Mutations in a nanobody against the TPR protein YrrB

The target was the TPR repeat-containing protein YrrB from Halodesulfovibrio.

Target sequence: MSDYQTLKVLGEYHLALGDTLKAIECFEGAMELNNESSEPLLGLAAVSIFAGDHDGALSLYMKAAAMEKSARAHAGIGLVLAEQGKHDESFTHFLTALSINPVDKVALNCLLQQGYSTERVEEILPAFARALEEDETDTAVRFSYATCLFSTNRKDESIAEFNKILRLDPEHKATKEVLTHIAA

Starting nanobody, numbered sequentially along the chain: QVQLVESGGGLVQAGGSLRLACIASGRTSSLDSMAWFRQAPGKEREFVAAIRLKHGVKYYGESVKGRFTISRDNAKNTVYLQMNRLKPEDTAVYFCAASNRKRISGDDPESWDFWGQGTQVTVSS

Structure prediction before any mutation:
């Protein structure tokens, strides 16, 4: 593992422990070793979130997104904008994150939550379908997709997706319970 | 040499707010970090907040996190400490500190190269 990769991993480790001073030092060191990578800026943005500095985090995420395509940067931007109540801009950034990495779990989960809370569930269906094309075995994502299909009056498609879960995991209790209710 | 001058201290009621400023002058182009420390009577200096000037990342002591905010004026060598929801326990002399070293331990006063004279903050009930 290179010195650059070592510092990135140590930065994440110290941040997870809440040792923000050591995390900052590690990410700064990584920036010195590779000033063309956005990943240390993403680490510093996470430190800013931990410190409660959401405006500072937004600035760092935007700088990272300007440097290279980064699903993590756009997901971070979306999270901060959602907390600010800027739901349309937040939605766009989550979709951009998913265009870069279709299986980004943060972006998918945030998009799901916002789709329901803002009554835009129909708009998120293509992102979930794309995620399942990339990983056909993700039961959690498929369960969410099937639920979204049902909530948008696409019952037959919903049942088909729930049955795909049961082909992989016949003992999936949540799916069996939901199918009992909607198939009756 | 770097000189640091604090201002904005004073007397305030519990629950109130104050804004401190620290102006850096002299050879400021090499500064890497600026910080606030405080010292209550009979106690050691306690770390309050710091900002890394290169990228603006901030960090805070546990006793002030959520109540105090460090910020800086991009056009000036000035940092501010916005102190909200002040408590009598916040009574102290507040010192501005700066360092031109890239890697510092942050909360250790001995790691900071330059210090101001301090400004008194008194919080009454």
């Amino acid at each position: 593992m290179s010195d650059y990769q070592t510092l990135k991993v140590l930065g994440e480790y110290h941040l997870a422990l809440g040792d923000t001073l050591k995390a900052i030092e590690c990410f700064e060191g990584a920036m010195e070793l590779n000033n063309e990578s956005s990943e240390p800026l993403l680490g510093l943005a996470a430190v800013s979130i931990f410190a409660g500095d959401h405006d500072g985090a937004l600035s760092l995420y935007m700088k990272a997104a300007a440097m290279e395509k980064s699903a993590r940067a756009h997901a971070g931007i979306g999270l901060v904008l959602a907390e600010q109540g800027k739901h349309d801009e937040s939605f766009t950034h989550f979709l951009t994150a998913l265009s870069i990495n279709p299986v980004d779990k943060v972006a998918l989960n945030c998009l799901l939550q916002q789709g329901y809370s803002t009554e835009r569930v129909e708009e998120i269906l293509p992102a979930f379908a794309r995620a399942l094309e990339e990983d056909e075995t993700d039961t959690a994502v498929r369960f969410s997709y099937a639920t979204c299909l049902f909530s948008t009056n696409r019952k037959d498609e919903s049942i088909a997706e729930f049955n795909k879960i049961l082909r992989l995991d016949p003992e999936h209790k949540a799916t069996k319970e939901v199918l009992t209710h909607i198939a009756a | 040499q770097v000189q640091l001058v604090e201002s904005g201290g004073g007397l305030v009621q519990a629950g109130g707010s104050l804004r401190l400023a620290c102006i850096a002058s002299g050879r400021t182009s090499s500064l890497d970090s600026m910080a606030w420390f405080r010292q209550a009577p009979g106690k050691e200096r306690e770390f309050v907040a710091a900002i890394r000037l290169k990228h603006g990342v901030k960090y805070y002591g546990e006793s002030v996190k959520g109540r105090f905010t460090i910020s800086r004026d991009n056009a000036k060598n000035t940092v501010y400490l916005q102190m909200n929801r002040l408590k009598p326990e916040d009574t102290a002399v507040y010192f501005c500190a700066a360092s031109n070293r890239k890697r510092i331990s942050g909360d250790d006063p001995e790691s900071w190269d330059f210090w101001g004279q301090g400004t008194q903050v008194t919080v009454s009930s």

Every statement about binding rests on an assessment of predicted structures, so both structures and outcomes were computed rather than measured.

The first variant carried R52T in CDR2 and ranked far worse than the starting design. Binder R52 had lain against target I24 and formed a salt bridge with target E28. Threonine has neither the reach nor the charge to do that, which probably explains why the nanobody could no longer be placed reliably.

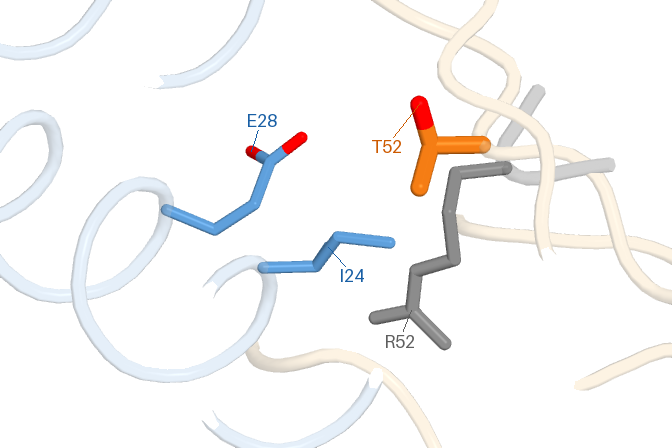
R52T beside target I24 and E28, with the old side chain in gray, the new one in orange and target residues in blue. In every panel, a dashed line is a polar contact in that particular model; the discussion ignores those that don't recur across predictions.

R103M, in CDR3, gave a predicted loss. The arginine had only grazed target E25, G29 and E32, yet with methionine the binding mode became uncertain. A positive charge near those glutamates may have helped even without close contact.

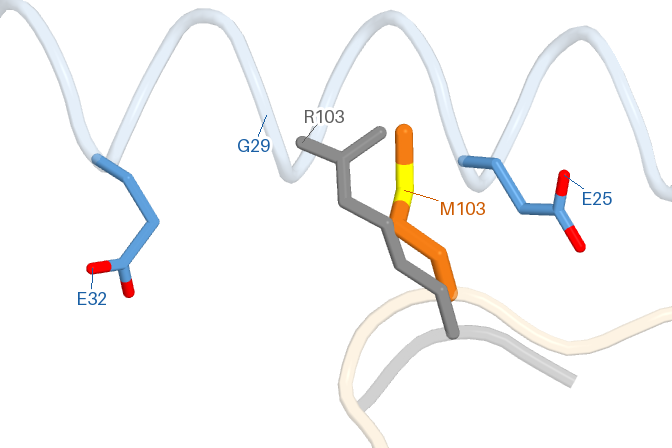
R103M with target E25, G29 and E32.

With R52Y and H55Y together in CDR2, the modelled interface deteriorated sharply. Binder H55 had hydrogen-bonded to target E28 and rested against E28 and L44, so this variant replaced both of the glutamate's partners, and no dependable pose emerged. Losing the R52 salt bridge was a plausible cause, but the two mutations could not be separated here.

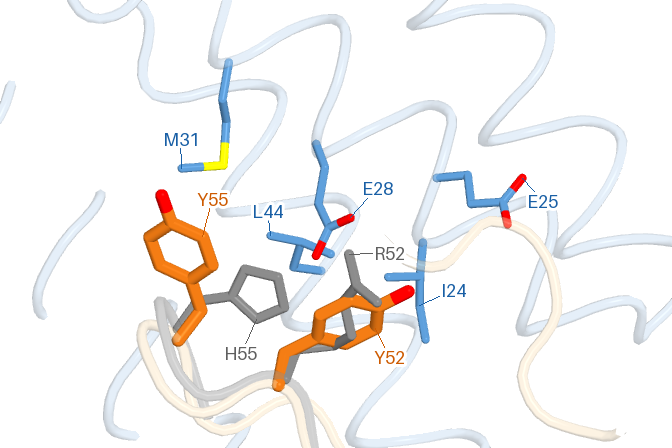
R52Y and H55Y laid onto the earlier pose, with target I24, E25, E28, M31 and L44.

H55N alone had a strongly negative predicted effect and left the docking unresolved. Asparagine can form hydrogen bonds, but it is shorter than histidine and lacks the ring, so it probably could not cover target E28 and L44 in the same way.

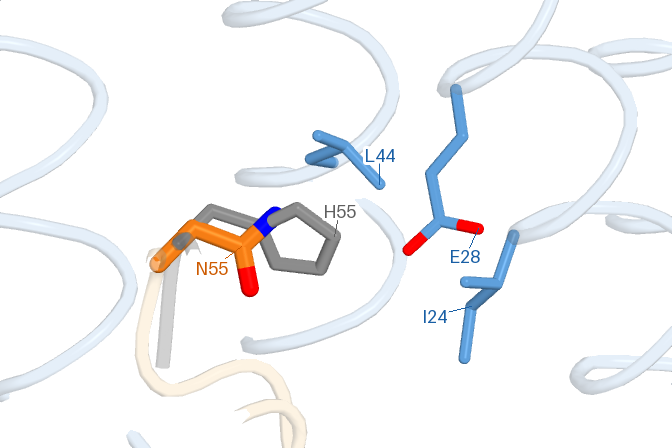
H55N superimposed on the earlier pose, near target I24, E28 and L44.

S105A, in CDR3, ranked better and became the current lead. The serine had brushed target L21 and E25, and the alanine only brushed L21. The new contacts appeared next door, where binder I104 settled against target I24 and E25. Removing the hydroxyl may have let the loop sit more favorably on that helix.

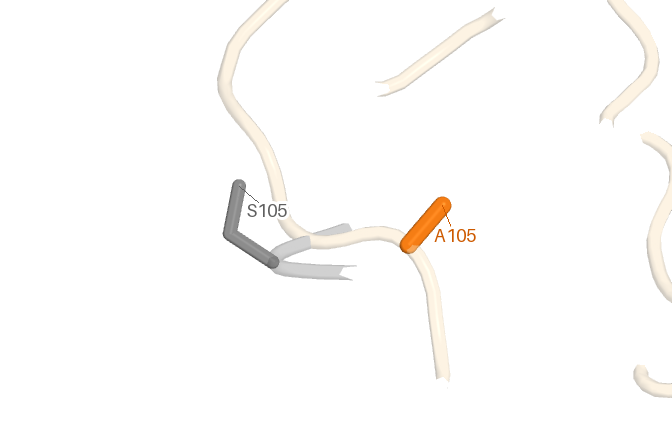
S105A, with the old binder laid onto the new pose.

On that background, V57D in CDR2 produced a large predicted loss. The valine had nestled against target I24 and L44, and the aspartate variant found no convincing orientation. Burying a carboxylate among aliphatic side chains is costly, and the nearby target E28 may have added repulsion.

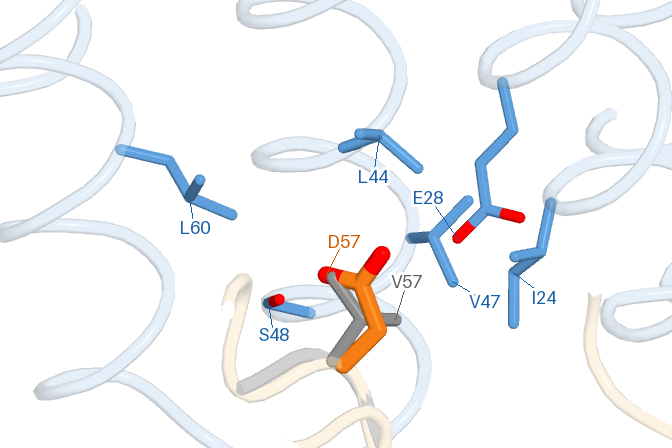
V57D laid onto the earlier pose, facing target I24, E28, L44 and V47.

The CDR3 pair I104L and A105D ranked worse than the current lead. Binder I104 had packed against target L21, I24 and E25, whereas leucine made a backbone hydrogen bond to E25 instead. The aspartate, like the alanine, hardly reached L21. Packing gained by binder R52 on target I24 and binder K65 on target A51 did not compensate. Either the lost packing at 104 or the added negative charge near an acidic helix could have been responsible.

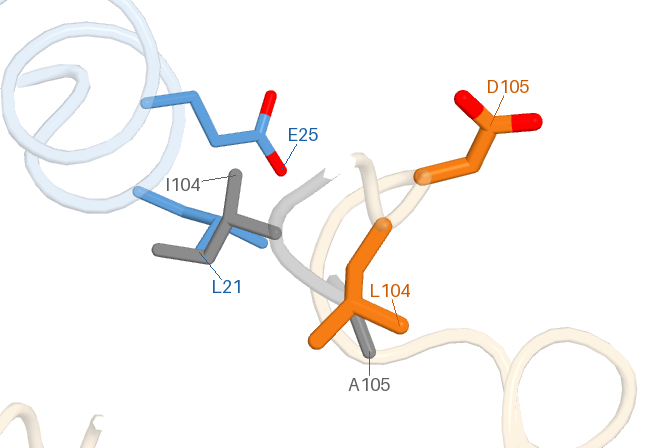
I104L and A105D with target L21 and E25, the old binder laid onto the new pose.

Combining H55N with N100D in CDR3 made the modelled interface deteriorate badly, and no pose could be trusted. In the current lead, binder H55 leaned on target L44, while binder N100 had no consistent contact. The result matched that of H55N alone, so it said little about N100D.

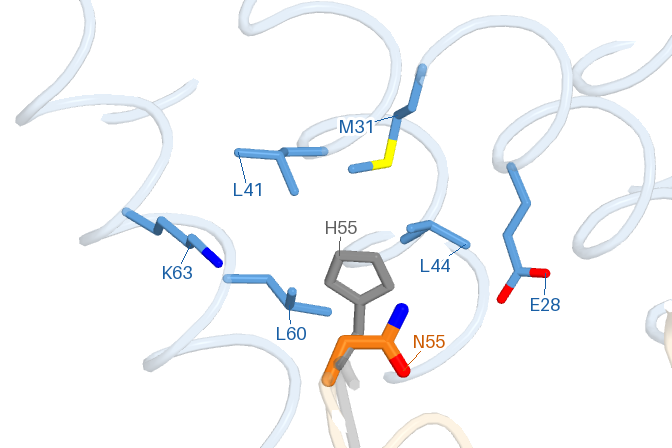
H55N on the earlier pose, among target E28, M31, L41, L44, L60 and K63.

The predicted effect of Y59F, in CDR2, was negative. Tyrosine had covered target L21 and I24, but phenylalanine kept only L21. No hydrogen bond to the target had been evident, so the hydroxyl may have served to extend or position the ring.

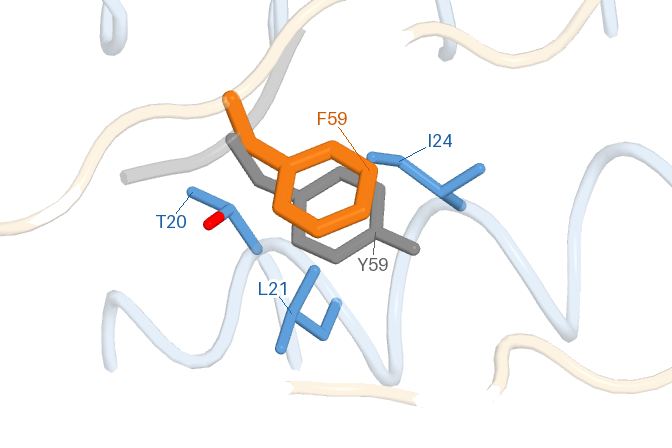
Y59F next to target T20, L21 and I24.

R52K ranked worse than the current lead. Lysine retained the charge that had paired with target E28, but the complex was no longer predicted with confidence. This suggested that the length or the flat guanidinium group of arginine mattered as well.

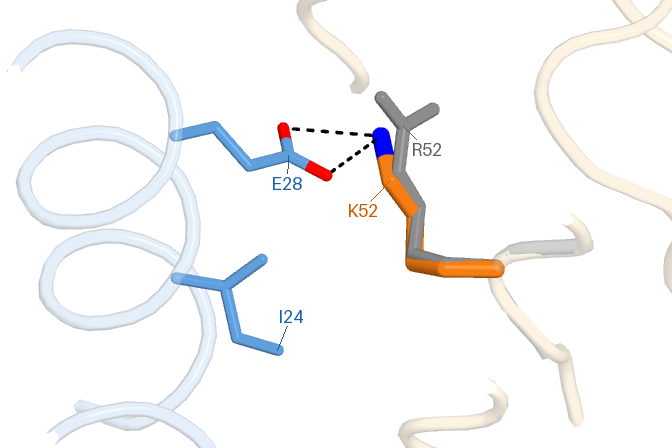
R52K with target I24 and E28.

V57F brought a large predicted loss. Although it kept the position hydrophobic, the nanobody had no well-defined placement. The space that valine occupied against target I24 and L44 was probably too tight for an aromatic ring.

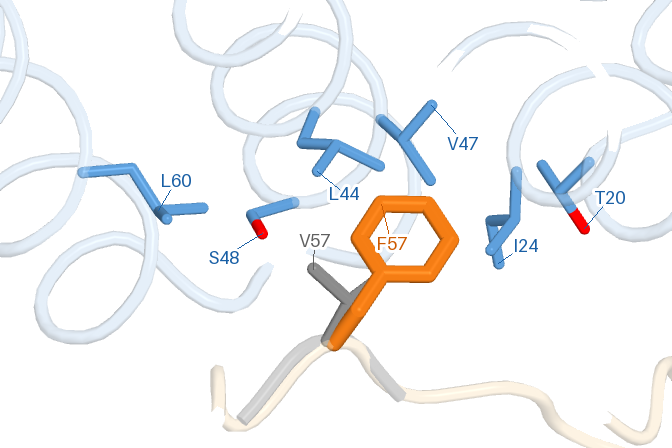
V57F overlaid on the earlier pose, with target I24, L44, V47, S48 and L60.

With D32Y in CDR1 and I104P in CDR3, the modelled interface improved, and both joined S105A in the current lead. Binder position 32 made no persistent target contact before or after. The proline stayed against target I24 and E25, though not L21, while binder R52 gained packing on I24 and binder R103 on E25. Proline may have stiffened the loop in a useful shape, and removing the aspartate may have eased the approach to an acidic surface, but neither mutation was tested alone.

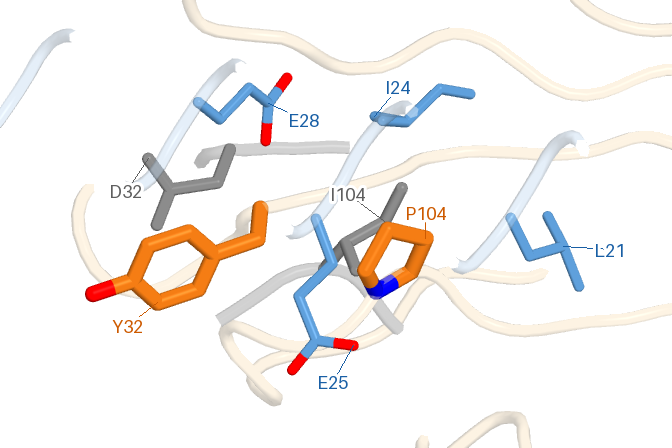
I104P and D32Y, with target L21, I24, E25 and E28.

H55Y, this time by itself, gave a predicted gain and was carried forward. Histidine had by then been lying against target M31 and L44. Tyrosine kept both and extended to target E28, L41 and K63, so the larger ring seemed to fill a surface that histidine had only partly covered. That pointed toward R52Y as the problem in the earlier double mutant, although the background had also changed.

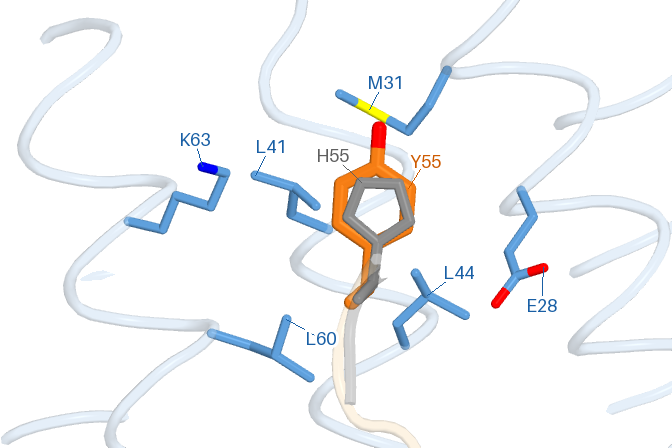
H55Y among target E28, M31, L41, L44, L60 and K63.

K58Y, in CDR2, ranked far worse than the current lead. Lysine had lain along target D53, a loop residue, and formed a salt bridge with it. Tyrosine still touched D53 and also reached target G56, but the extra packing apparently could not replace the charge pair.

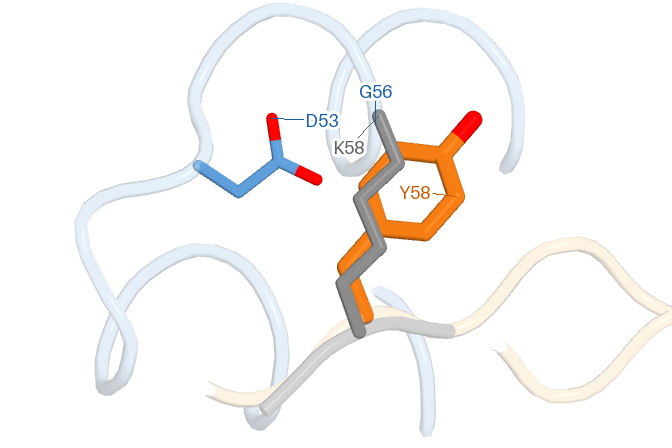
K58Y beside target D53 and G56.

R103Q left the ranking essentially unchanged and was not kept. Glutamine preserved the packing against target E25 while giving up the arginine's salt bridge to it, so that bridge seemed dispensable. Given the earlier loss with methionine, a long polar side chain may have mattered more than charge, though the two were tried on different backgrounds.

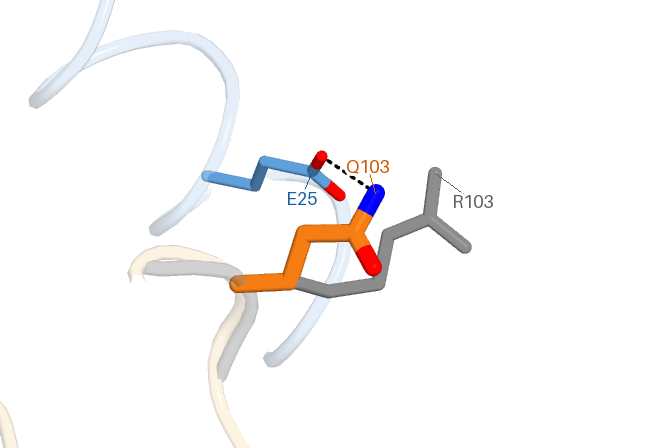
R103Q with target E25.

R52K, repeated on the current lead, had a strongly negative predicted effect. This time the lysine could be placed: it packed against target I24 and E28 and kept the salt bridge to E28. Elsewhere, binder P104 lost its contact with target L21. These modest changes did not account for the size of the drop.

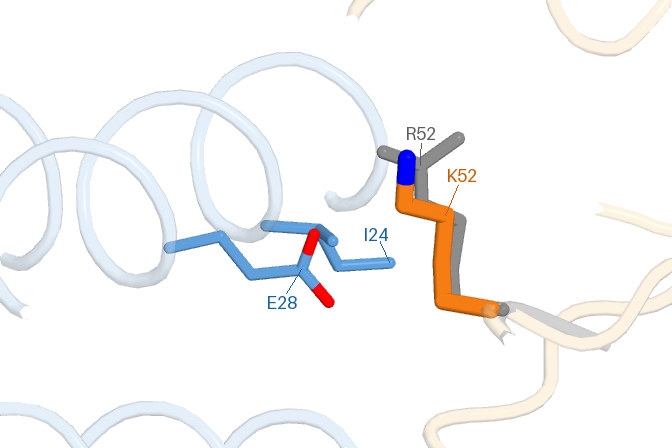
R52K alongside target I24 and E28.

With V57R, the modelled interface deteriorated severely, and no reliable complex was obtained. Arginine put both bulk and charge where valine had met target I24 and L44. Together with the aspartate and phenylalanine results, this implied a site suited to a small nonpolar side chain.

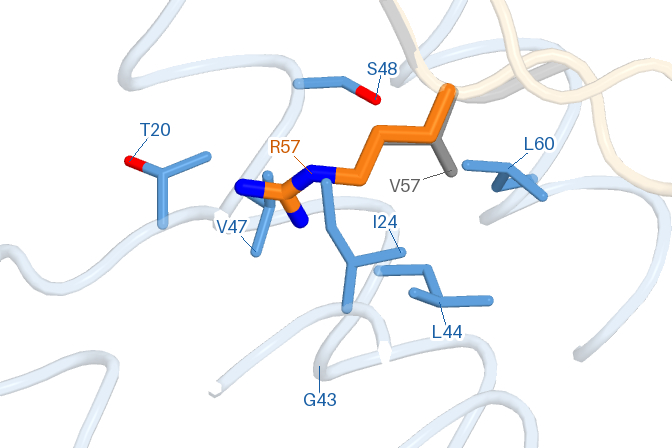
V57R laid onto the earlier pose, with target I24, L44, V47, S48 and L60.

The best design overall carried D32Y, H55Y, I104P and S105A. It ranked far better than the starting nanobody, and its interface was predicted with moderate confidence.

Final sequence: QVQLVESGGGLVQAGGSLRLACIASGRTSSLYSMAWFRQAPGKEREFVAAIRLKYGVKYYGESVKGRFTISRDNAKNTVYLQMNRLKPEDTAVYFCAASNRKRPAGDDPESWDFWGQGTQVTVSS

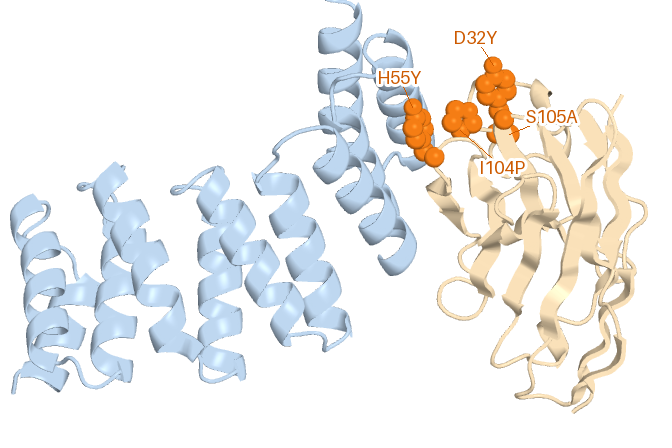
The whole final complex, with the target in pale blue, the binder in pale orange and the side chains that differ from the start as orange spheres.

The predictions favored a binder that covered the target's hydrophobic helical surface and met the acidic residues around it with positive charges. CDR2 carried much of this interface. The preferred binder residues were arginine at 52 against target I24 and E28, tyrosine at 55 spread over target M31, L41 and L44, a compact valine at 57 against target I24 and L44, lysine at 58 paired with target D53, and tyrosine at 59 on target L21 and I24.

In CDR3, the predictions favored alanine at 105 and proline at 104, which in the final model lay against target L21, I24 and E25, although the proline's contribution was never separated from that of D32Y. Position 103 accepted arginine or glutamine beside target E25. Binder K102 formed a salt bridge with target E32, and framework K65 hydrogen-bonded to the backbone of target F50, but neither lysine was varied.

The changes to avoid, on these predictions, were replacing R52 even with lysine, shortening 55 to asparagine, putting charge or bulk at 57, trading the salt bridge at 58 for aromatic packing, removing the hydroxyl at 59, and placing methionine at 103.